The target was ribosome hibernation promoting factor from Bacteria, in a sequence that may cover only one domain of it. Proteins of this family bind ribosomes and help hold them inactive when growth slows.

Target sequence: MVQSRVVNLNITFRNTESTEAIKTYAQEKISNCLKKYIHHDVEVYLVLLIEKNRHIADISFHVDGADFTCKEESENLYASIDKLVSALGNQMRKHKEKLTSHHAQR

The site lay on two neighboring stretches of the target. The first ran from the loop residues Glu17, Ser18 and Thr19 into a helix carrying Glu20, Ala21, Ile22, Thr24, Tyr25 and Glu28. The second began at the loop residues Glu75 and Asn76 and continued into a helix with Tyr78, Ala79 and Asp82. It was a mixed surface, with two tyrosines and small nonpolar residues set among acidic and polar ones.

The binder was a nanobody, a single antibody domain that reaches its target mainly through three loops, CDR1, CDR2 and CDR3. Its residues are numbered sequentially along the chain, not by an antibody scheme.

Starting binder sequence: QVQLQESGGGLVQAGGSLRLSCTVSGRTGDYDAIGWFRQAAGKGREFVAAMLWKLGFTYHTDSVKGRFTISKDSAKNTMYLQMNSLKPEDTAVYYCAHENNSNGNFKPSYFGNWGQGTQVTVSS

Folding the sequences together gives this model.
Amino acid sequence: MVQSRVVNLNITFRNTESTEAIKTYAQEKISNCLKKYIHHDVEVYLVLLIEKNRHIADISFHVDGADFTCKEESENLYASIDKLVSALGNQMRKHKEKLTSHHAQR
Amino acid sequence: QVQLQESGGGLVQAGGSLRLSCTVSGRTGDYDAIGWFRQAAGKGREFVAAMLWKLGFTYHTDSVKGRFTISKDSAKNTMYLQMNSLKPEDTAVYYCAHENNSNGNFKPSYFGNWGQGTQVTVSS
């Protein structure tokens, strides 16, 4: 059993003040999502931005030869992080399925 | 409208424990917070801990992290604050409060509904 120990999440707040509660929420949600798929060190970049009523969560990282990016928005940063994690999980699952399918075709 | 009622305060010696309860009634939104604040004599209300009510996410201020634990019994619509290793500095009136659509910045001014408060006194 290999658990990702270092999903190193780098969080930038834009047009809003940083809060430790939001940082903690993002760390927990994103780490729990990614540890299912990533079993080694990776640098992950999250931007949290507020523009009027748009609360935007935007994540990017490079792992195992692939780029992953995901951007979601809503009327609340917690909600945007939740949507982001759901979308990211779908991307990671599809990527894993491509790798598994590619090997089976050989 | 959300209504809040605290209970469980009292007098306790330093090093002791207390558990506060907050009964939450009324309709809450998906990202609403219920939090604990405290107010020592002559001071303003300060944040202690909060929970995103429906999601269960919890957050504690640094000064109480490891000593205080916030939790919920969903069947009873009741939030708890378990306070261990109490210090005289923890003496205050403890309030339960509600924030609609939380922004993660737990300032008292963002909380629109408050309980009546319960006194906690920690003797040395």
């Amino acid at each position: 059993m290999v658990q990702s120990r270092v999903v190193n999440l780098n969080i930038t707040f834009r047009n809003t003040e940083s809060t430790e509660a939001i940082k903690t929420y993002a760390q927990e949600k994103i780490s729990n999502c990614l540890k299912k798929y990533i079993h080694h060190d990776v640098e992950v970049y999250l931007v949290l931005l507020i523009e009027k009523n748009r609360h935007i969560a935007d994540i990017s990282f490079h792992v195992d030869g692939a780029d992953f990016t995901c951007k979601e928005e809503s009327e609340n940063l917690y909600a945007s992080i939740d949507k982001l994690v759901s979308a990211l999980g779908n991307q990671m699952r599809k990527h894993k399925e491509k790798l598994t399918s590619h090997h089976a075709q050989r | 409208q959300v209504q809040l009622q605290e209970s469980g305060g009292g007098l306790v010696q330093a090093g002791g424990s207390l558990r506060l309860s907050c009964t939450v009634s009324g309709r809450t939104g998906d990202y609403d917070a219920i939090g604990w604040f405290r107010q020592a004599a002559g001071k303003g209300r300060e944040f202690v801990a909060a929970m995103l009510w429906k999601l269960g996410f919890t957050y504690h201020t640094d000064s109480v992290k490891g000593r205080f634990t916030i939790s919920k019994d969903s069947a009873k619509n009741t939030m708890y604050l378990q306070m261990n290793s109490l210090k005289p500095e923890d003496t205050a009136v403890y309030y339960c409060a509600h924030e609609n659509n939380s922004n993660g910045n737990f300032k008292p001014s963002y909380f629109g509904n408050w309980g009546q408060g319960t006194q906690v006194t920690v003797s040395s």

In the starting model, Tyr31 of CDR1 lay against the target's Asn76, Tyr78 and Ala79 and hydrogen-bonded to Asp82. From CDR2, Leu52 met Tyr25 and Tyr78, Phe57 met Thr24 and Tyr25, and Tyr59 covered Glu20 and Ala21. CDR3 supplied Asn101 and Ser102 at Asn76, Asn105 at Glu17, and Phe106 at Ala21.

The structures and the changes in binding were all computed; nothing here was measured. Each trial altered the best design so far, and a substitution was kept only if the result was predicted to bind better.

### Trial 1: S102A

This substitution replaced Ser102, in CDR3 of the binder, with alanine. Ser102 met the target through its backbone, which hydrogen-bonded to Asn76; its side chain had no listed contact of its own.

In the model, S102A in the binder strengthened binding to the target, and it was carried forward. The backbone hydrogen bond to Asn76 remained, and the binder's Tyr31 now also touched Asp82. A likely reason is that alanine removed a polar hydroxyl that had no evident partner on the target.

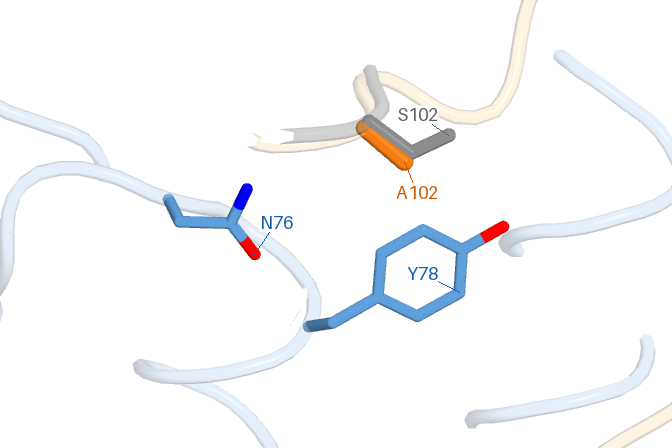
S102A in the binder, with the old side chain in gray, the new one in orange, and the target's Asn76 and Tyr78 in blue. Throughout, dashed lines are the polar contacts of just the one model drawn; the discussion ignores those that don't recur across predictions.

### Trial 2: Y59R

Tyr59, in CDR2, lay against the target's Glu20 and Ala21. The substitution exchanged its aromatic ring for arginine's long, positively charged chain.

The thing to know about Y59R is that it was predicted to weaken the interaction with the target by a large margin, so Tyr59 stayed. The contacts do not explain this: Arg59 still lay against both Glu20 and Ala21, and a positive charge near a glutamate might have been expected to help. Loss of the aromatic ring is a possible cause, but no more than that.

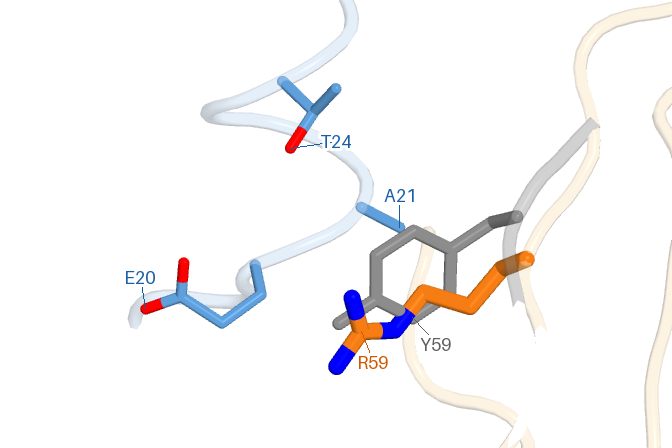
Y59R in the binder, beside the target's Glu20, Ala21 and Thr24.

### Trial 3: Y31N

Tyr31, in CDR1, packed against the target's Asn76, Tyr78, Ala79 and Asp82, and also hydrogen-bonded to Asp82. Asparagine kept some polarity at this position but was much smaller and had no ring.

When Y31N was modeled, the complex with the target was heavily destabilized, and the best design so far was unchanged. The prediction gave no trustworthy placement of the binder, so no new contacts can be described. Asparagine was probably too small to replace the surface that tyrosine had covered.

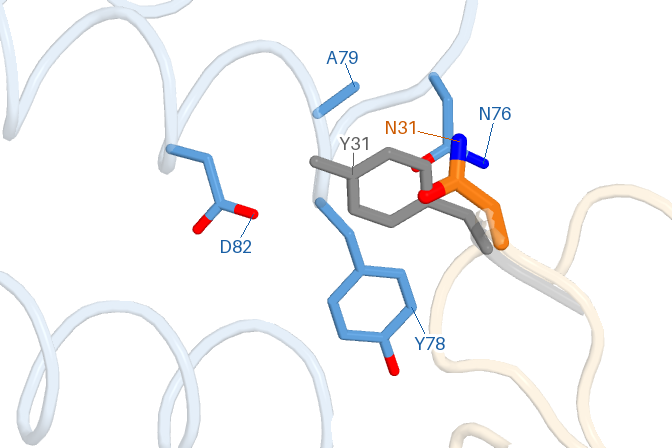
Y31N laid onto the earlier design's pose, near the target's Asn76, Tyr78, Ala79 and Asp82.

### Trial 4: Y31I

The same tyrosine, with the same contacts to Asn76, Tyr78, Ala79 and Asp82, was replaced by isoleucine. This tested a bulkier, greasy side chain with neither a ring nor a hydroxyl.

With Y31I installed, the nanobody was predicted to prove a far inferior binder, and Tyr31 was retained. Again the model did not settle on a reliable arrangement. Nonpolar bulk alone was apparently not enough beside a patch that included Asn76 and Asp82.

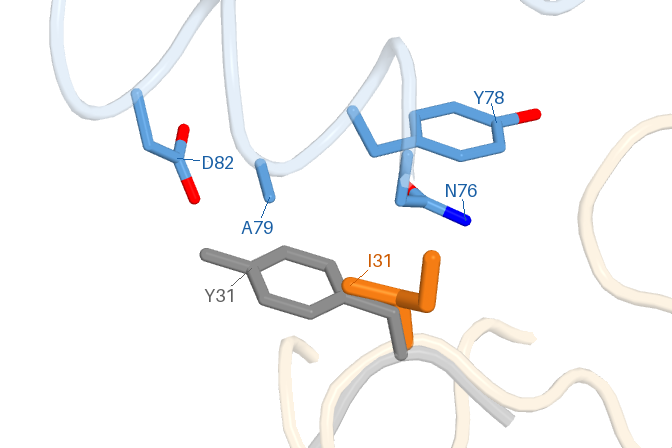
Y31I laid onto the earlier design's pose, near the target's Asn76, Tyr78, Ala79 and Asp82.

### Trial 5: N105H

Asn105 sat in CDR3 and hydrogen-bonded to the target's Glu17. Histidine offered a larger side chain that was still polar.

N105H was expected to improve binding, and it joined the best design so far. The hydrogen bond to Glu17 was no longer seen, but His105 packed against both Glu17 and Thr19. The likely gain was broader coverage by a side chain still polar enough for that loop.

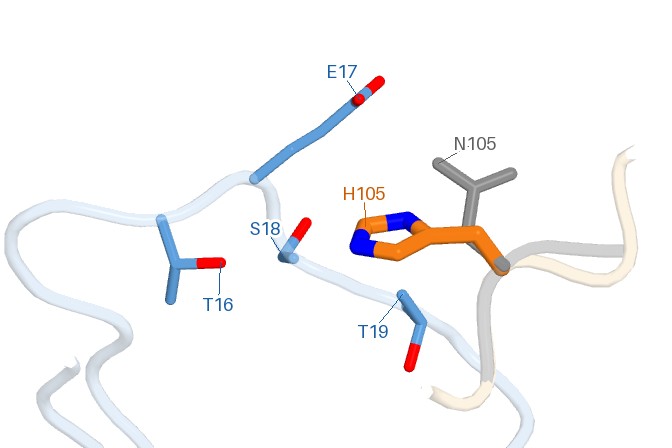
N105H in the binder, facing the target's Thr16, Glu17, Ser18 and Thr19.

### Trial 6: A102H

This trial returned to position 102 in CDR3, where Ala102 hydrogen-bonded to the target's Asn76 through its backbone. Histidine put a large polar ring where there had been only a methyl group.

The A102H variant of the binder was predicted to engage the target less strongly than the best design so far, which kept its alanine. His102 packed against Tyr78 and hydrogen-bonded to it, but the backbone hydrogen bond to Asn76 was gone. The larger side chain may have disturbed the loop enough to cost more than it gained.

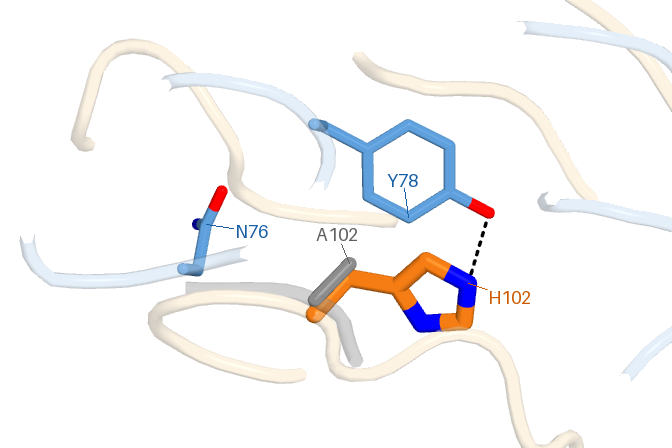
A102H in the binder, near the target's Asn76 and Tyr78.

### Trial 7: L55R with N101S

Two substitutions were made together. In CDR2, Leu55 came only marginally close to the target's Tyr25 and Asp82, and it became arginine. In CDR3, Asn101 packed against Asn76, hydrogen-bonded to it, and hydrogen-bonded to the backbone of Glu75; it became serine.

L55R and N101S in the binder were together predicted to strengthen binding to the target, and both were carried forward. Arg55 sat at the edge of contact with Asp82, while Ser101 kept only the hydrogen bond to Asn76. A positive charge near Asp82 could have helped, but this trial could not separate the two effects.

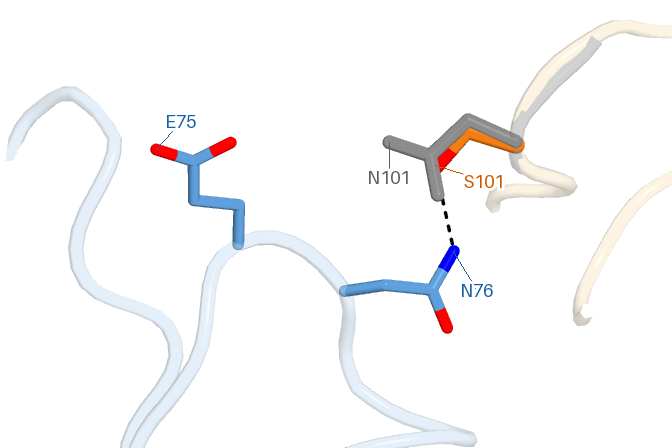
The N101S part of the pair, near the target's Glu75 and Asn76.

### Trial 8: Y31G

Tyr31 was replaced by glycine, which has no side chain to cover Asn76, Tyr78, Ala79 and Asp82 or to hydrogen-bond to Asp82.

The thing to know about Y31G is that it was predicted to weaken the interaction with the target greatly, leaving Tyr31 in place. Gly31 was merely near Asn76. Elsewhere in the binder, Asp30 gained a hydrogen bond to Asn76, and Arg55 moved against Tyr78 and Ala79. In exchange, Phe57 lost Tyr78, and Ser101 and Ala102 lost their hydrogen bonds to Asn76. The new contacts apparently could not make up for the missing tyrosine.

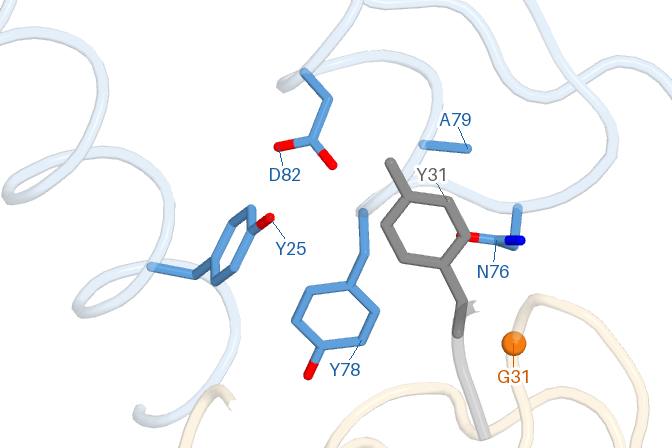
Y31G in the binder, near the target's Tyr25, Asn76, Tyr78, Ala79 and Asp82.

### Trial 9: R55Y with H105F

Arg55 in CDR2, at the edge of contact with the target's Asp82, became tyrosine. His105 in CDR3, packed on Glu17 and Thr19, became phenylalanine.

When R55Y and H105F were modeled together, the complex with the target was destabilized, and neither was kept. Tyr55 made no lasting contact with the target, while Phe105 covered the same two residues that His105 had. One removed a positive charge and the other a polar ring, either of which may have mattered near acidic residues; the pair does not show which did.

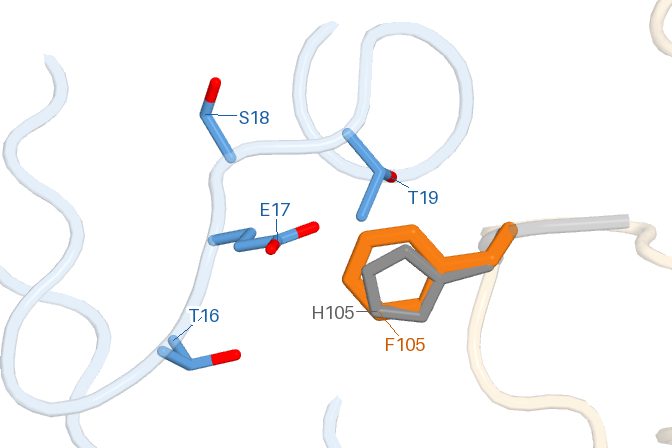
The H105F part of the pair, facing the target's Thr16, Glu17, Ser18 and Thr19.

### Trial 10: Y59L with G104L

Tyr59 in CDR2 packed on the target's Glu20 and Ala21. Gly104 in CDR3 ran close to Thr19, Ala21, Ile22 and Tyr78 without firm contact. Both became leucine.

With Y59L and G104L installed, the nanobody was predicted to prove a much inferior binder, so both original residues stayed. Leu59 reached only Ala21. Leu104 packed on Thr16, Ile22 and Leu77, and its backbone hydrogen-bonded to Thr19. Meanwhile Phe57 lost Tyr78, and the backbone of Ala102 lost Asn76. Added bulk at 104 may have shifted these neighbors, but the change at 59 could have contributed too.

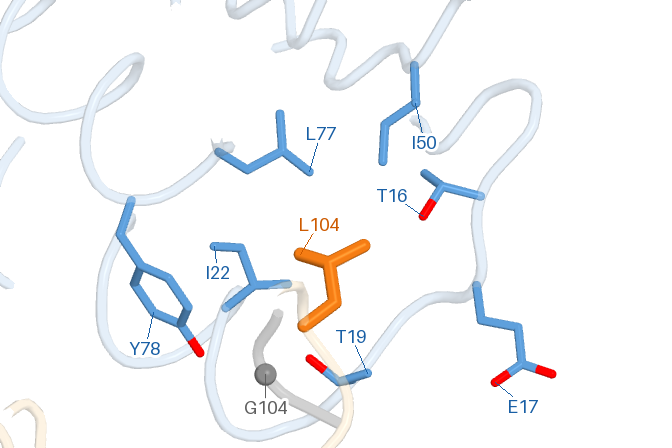
The G104L part of the pair, near the target's Thr16, Glu17, Thr19, Ile22, Ile50, Leu77 and Tyr78.

### Trial 11: S109E

Ser109, late in CDR3, had no steady contact with the target. Glutamate made the position larger and negatively charged.

S109E was expected to leave binding about as it was, and the best design so far was not replaced. Glu109 made no steady contact either, which fits a position that lay away from the interface.

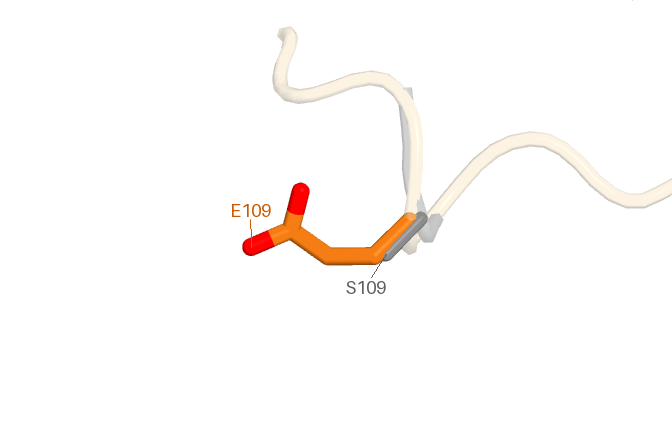
S109E in the binder, with no target residue close enough to be drawn.

### Trial 12: F57L

Phe57, in CDR2, packed against the target's Thr24, Tyr25 and Tyr78, bridging the two helices. Leucine kept the nonpolar character but was smaller and had no ring.

The F57L variant of the binder was predicted to engage the target far less strongly than the best design so far, in which Phe57 remained. Leu57 held on to Tyr25 but lost Thr24 and Tyr78. The smaller side chain probably left part of this surface uncovered.

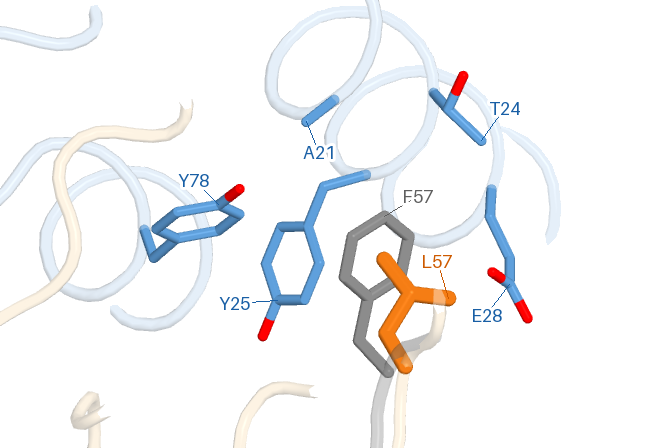
F57L in the binder, near the target's Ala21, Thr24, Tyr25, Glu28 and Tyr78.

### Trial 13: S101F

Ser101, in CDR3, hydrogen-bonded to the target's Asn76. Phenylalanine replaced this small polar residue with a large nonpolar ring.

In the model, S101F in the binder weakened binding to the target severely, and Ser101 was kept. Phe101 packed on Glu75 instead of bonding to Asn76, and Tyr31 lost its packing on Asn76. A greasy ring was probably a poor partner for this polar loop.

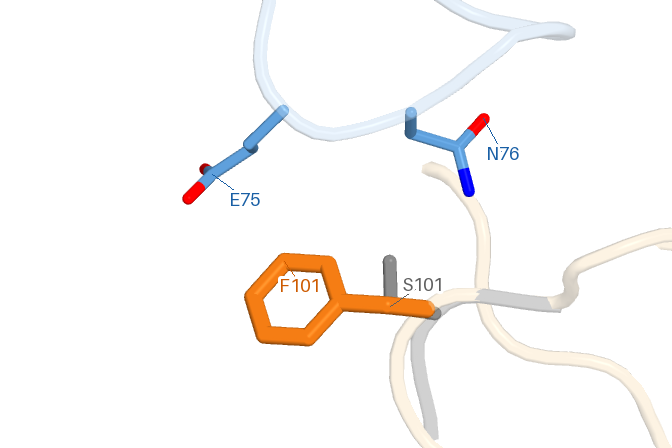
S101F in the binder, near the target's Glu75 and Asn76.

### Trial 14: Y31Q with G104H

Tyr31, with its broad contact across Asn76, Tyr78, Ala79 and Asp82, became glutamine. Gly104, close to Thr19, Ala21, Ile22 and Tyr78, became histidine.

The thing to know about Y31Q and G104H is that together they were predicted to weaken the interaction with the target by a wide margin, and neither was adopted. No dependable placement emerged, so the new contacts are unknown. Glutamine lacked the aromatic ring of Tyr31, and histidine added bulk at Gly104; either could have done the damage.

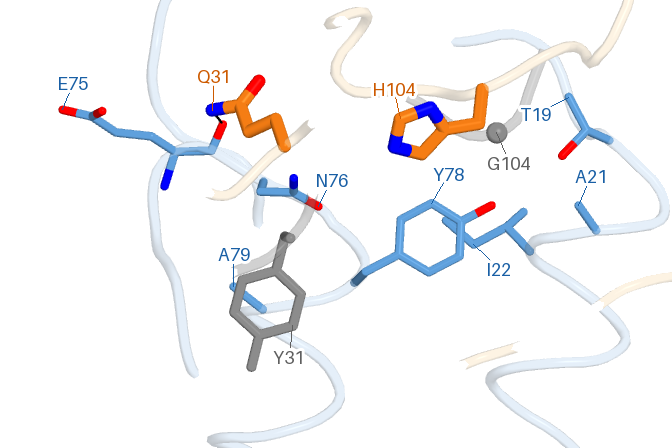
Y31Q and G104H in the binder, near the target's Thr19, Ala21, Ile22, Glu75, Asn76, Tyr78 and Ala79.

### Trial 15: L52F

Leu52, in CDR2, packed against the target's Tyr25 and Tyr78. Phenylalanine offered a larger nonpolar side chain for the same two tyrosines.

When L52F was modeled, the complex with the target was strongly destabilized, and Leu52 stayed. Phe52 still packed on both tyrosines, and Arg55 even formed a salt bridge with Asp82, but Phe57 lost Tyr78. The bigger ring may have crowded its neighbor.

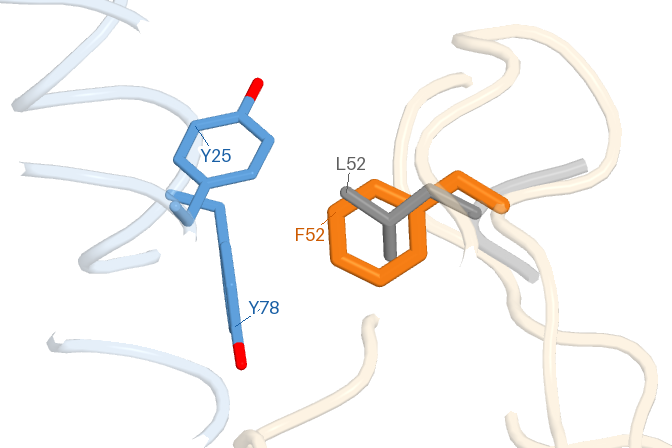
L52F in the binder, near the target's Tyr25 and Tyr78.

### Trial 16: S101H with N103S

In CDR3, Ser101 hydrogen-bonded to the target's Asn76 and became histidine. Asn103, only loosely near Thr19, Ile22 and Tyr78, became serine.

With S101H and N103S installed, the nanobody was predicted to prove an inferior binder, and both changes were dropped. His101 came near Glu75 and Asn76 without a firm contact, and Ser103 stayed only loosely near Ile22 and Tyr78. Lys107 gained a salt bridge with Glu17, while Tyr31 lost its packing on Asn76. The lost contacts at Asn76 may have outweighed the new bridge, though the two substitutions cannot be judged separately.

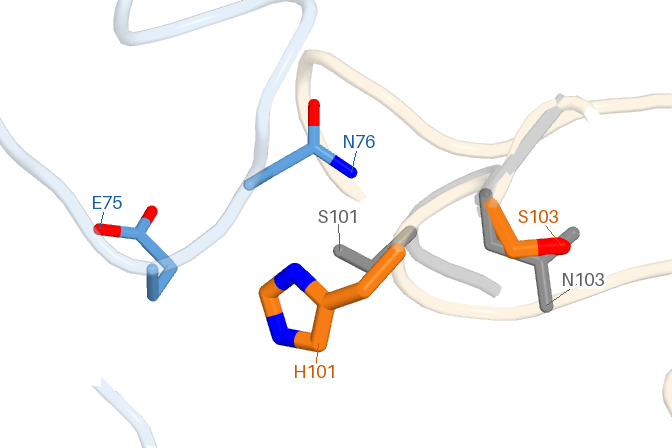
S101H and N103S in the binder, near the target's Glu75 and Asn76.

### Trial 17: L52D

Leu52, packed on the target's Tyr25 and Tyr78, was replaced by aspartate, which is shorter and negatively charged.

L52D was expected to weaken binding greatly, and the leucine was retained. The binder took up a different pose, in which Asp52 formed a salt bridge with Arg14 and hydrogen-bonded to the backbone of Asn15. A charged side chain was probably a poor match for the two tyrosines, and the contacts found elsewhere did not compensate.

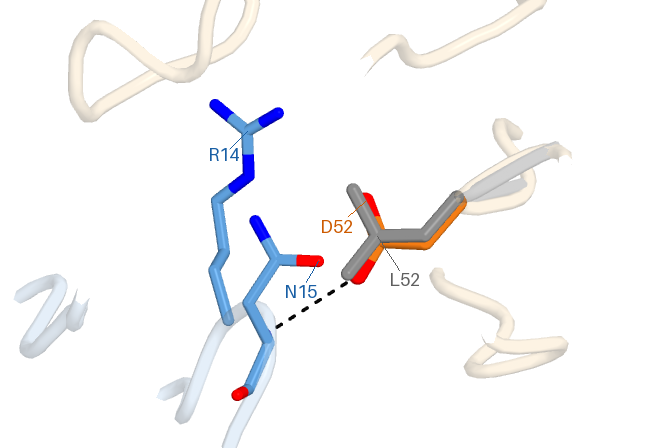
L52D in its new pose, near the target's Arg14 and Asn15, with the old binder laid on top.

### Trial 18: G104W

Gly104, in CDR3, skirted the target's Thr19, Ala21, Ile22 and Tyr78. Tryptophan put the largest natural side chain at a position that had none.

The G104W variant of the binder was predicted to engage the target far less strongly than the best design so far, which kept its glycine. Yet Trp104 packed on Thr16, Ile22, Ile50, His55 and Leu77, and its side chain hydrogen-bonded to Thr16 and to the backbone of Glu17. Its own backbone also hydrogen-bonded to Thr19. The contacts alone do not explain the loss; the cost of fitting so much bulk there is one possibility.

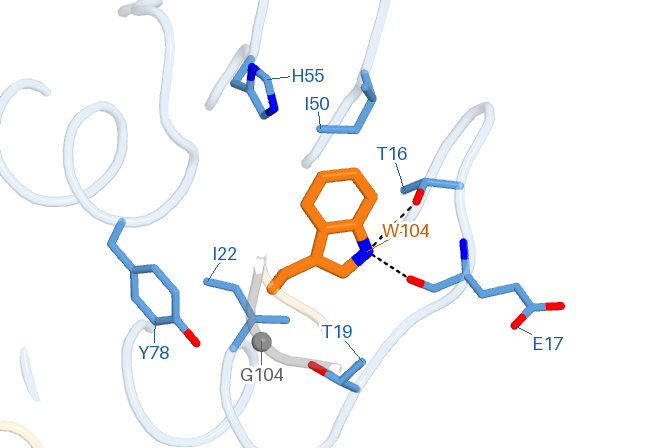
G104W in the binder, near the target's Thr16, Glu17, Thr19, Ile22, Ile50, His55 and Tyr78.

### Trial 19: S101N with S109E

Ser101, hydrogen-bonded to the target's Asn76, went back to the original asparagine. Ser109, which had no steady contact, became glutamate.

In the model, S101N and S109E in the binder left binding to the target about as it was, so the best design so far stood. Asn101 packed on Asn76, hydrogen-bonded to it, and hydrogen-bonded to the backbone of Glu75; Glu109 again touched nothing steadily. The extra contacts at 101 brought no clear predicted benefit, perhaps because serine already met the polar need there.

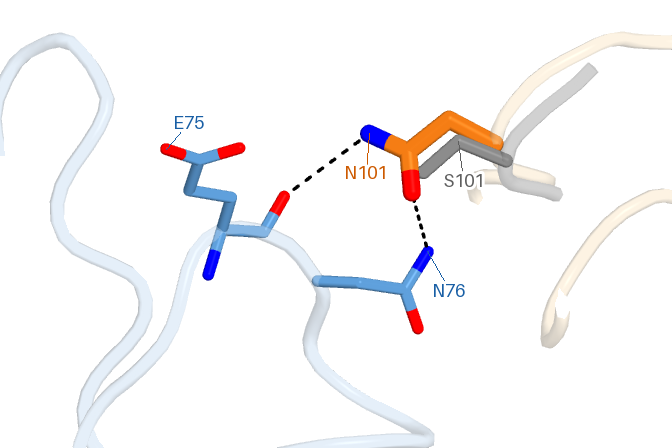
The S101N part of the pair, near the target's Glu75 and Asn76.

### The overall best design

The overall best was the design reached in Trial 7, carrying S102A, N105H, L55R and N101S. It was predicted to bind far better than the starting design, with a confidently modeled interface.

Final binder sequence: QVQLQESGGGLVQAGGSLRLSCTVSGRTGDYDAIGWFRQAAGKGREFVAAMLWKRGFTYHTDSVKGRFTISKDSAKNTMYLQMNSLKPEDTAVYYCAHENSANGHFKPSYFGNWGQGTQVTVSS

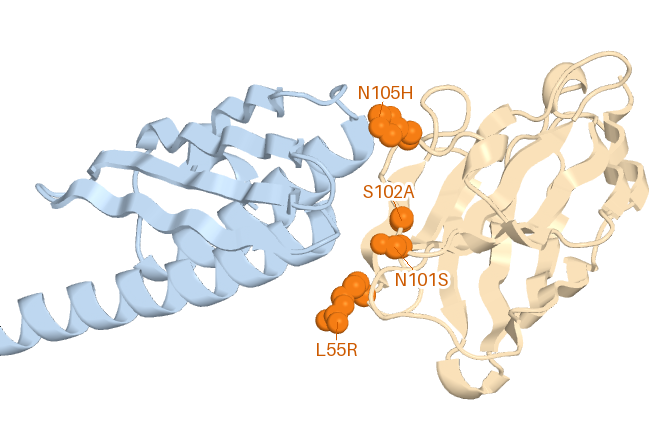
The whole final complex, with the target in pale blue, the binder in pale orange, and the side chains that differ from the start as orange spheres.

### What this target wants from a binder

The predictions favored an aromatic and nonpolar core across the two helices. Tyr31 was its clearest requirement: asparagine, isoleucine and glycine each failed badly alone, and glutamine failed alongside G104H. Tyrosine combined a ring with a hydroxyl, and no trial separated the two. Phe57 was favored over leucine for spanning Thr24, Tyr25 and Tyr78. Leu52 suited the two tyrosines better than either a larger ring or a negative charge. Tyr59 was favored over arginine at Glu20 and Ala21, although the contacts did not show why; leucine there was tried only with G104L.

Around Asn76, the predictions favored small residues in CDR3. Alanine at 102 did better than serine or histidine. At 101, a small polar residue seemed sufficient: serine and asparagine came out about equal, the latter tested with S109E, while phenylalanine was much worse. Histidine at 101 also did worse, but only in company with N103S.

Near the acidic residues, histidine at 105 was favored over asparagine beside Glu17. Arginine at 55, near Asp82, arrived with N101S in a better design, so its share of the gain is likely but unproven. Replacing both residues, by R55Y and H105F, was unfavorable.

Gly104 was best left alone. Tryptophan there was much worse despite many new contacts, and leucine and histidine appeared only in failed pairs. Position 109 was tolerant, with little to gain. The broader lesson is that added contacts did not reliably mean better predicted binding: a new substitution should also leave Tyr31, Phe57 and the backbone bond from position 102 undisturbed.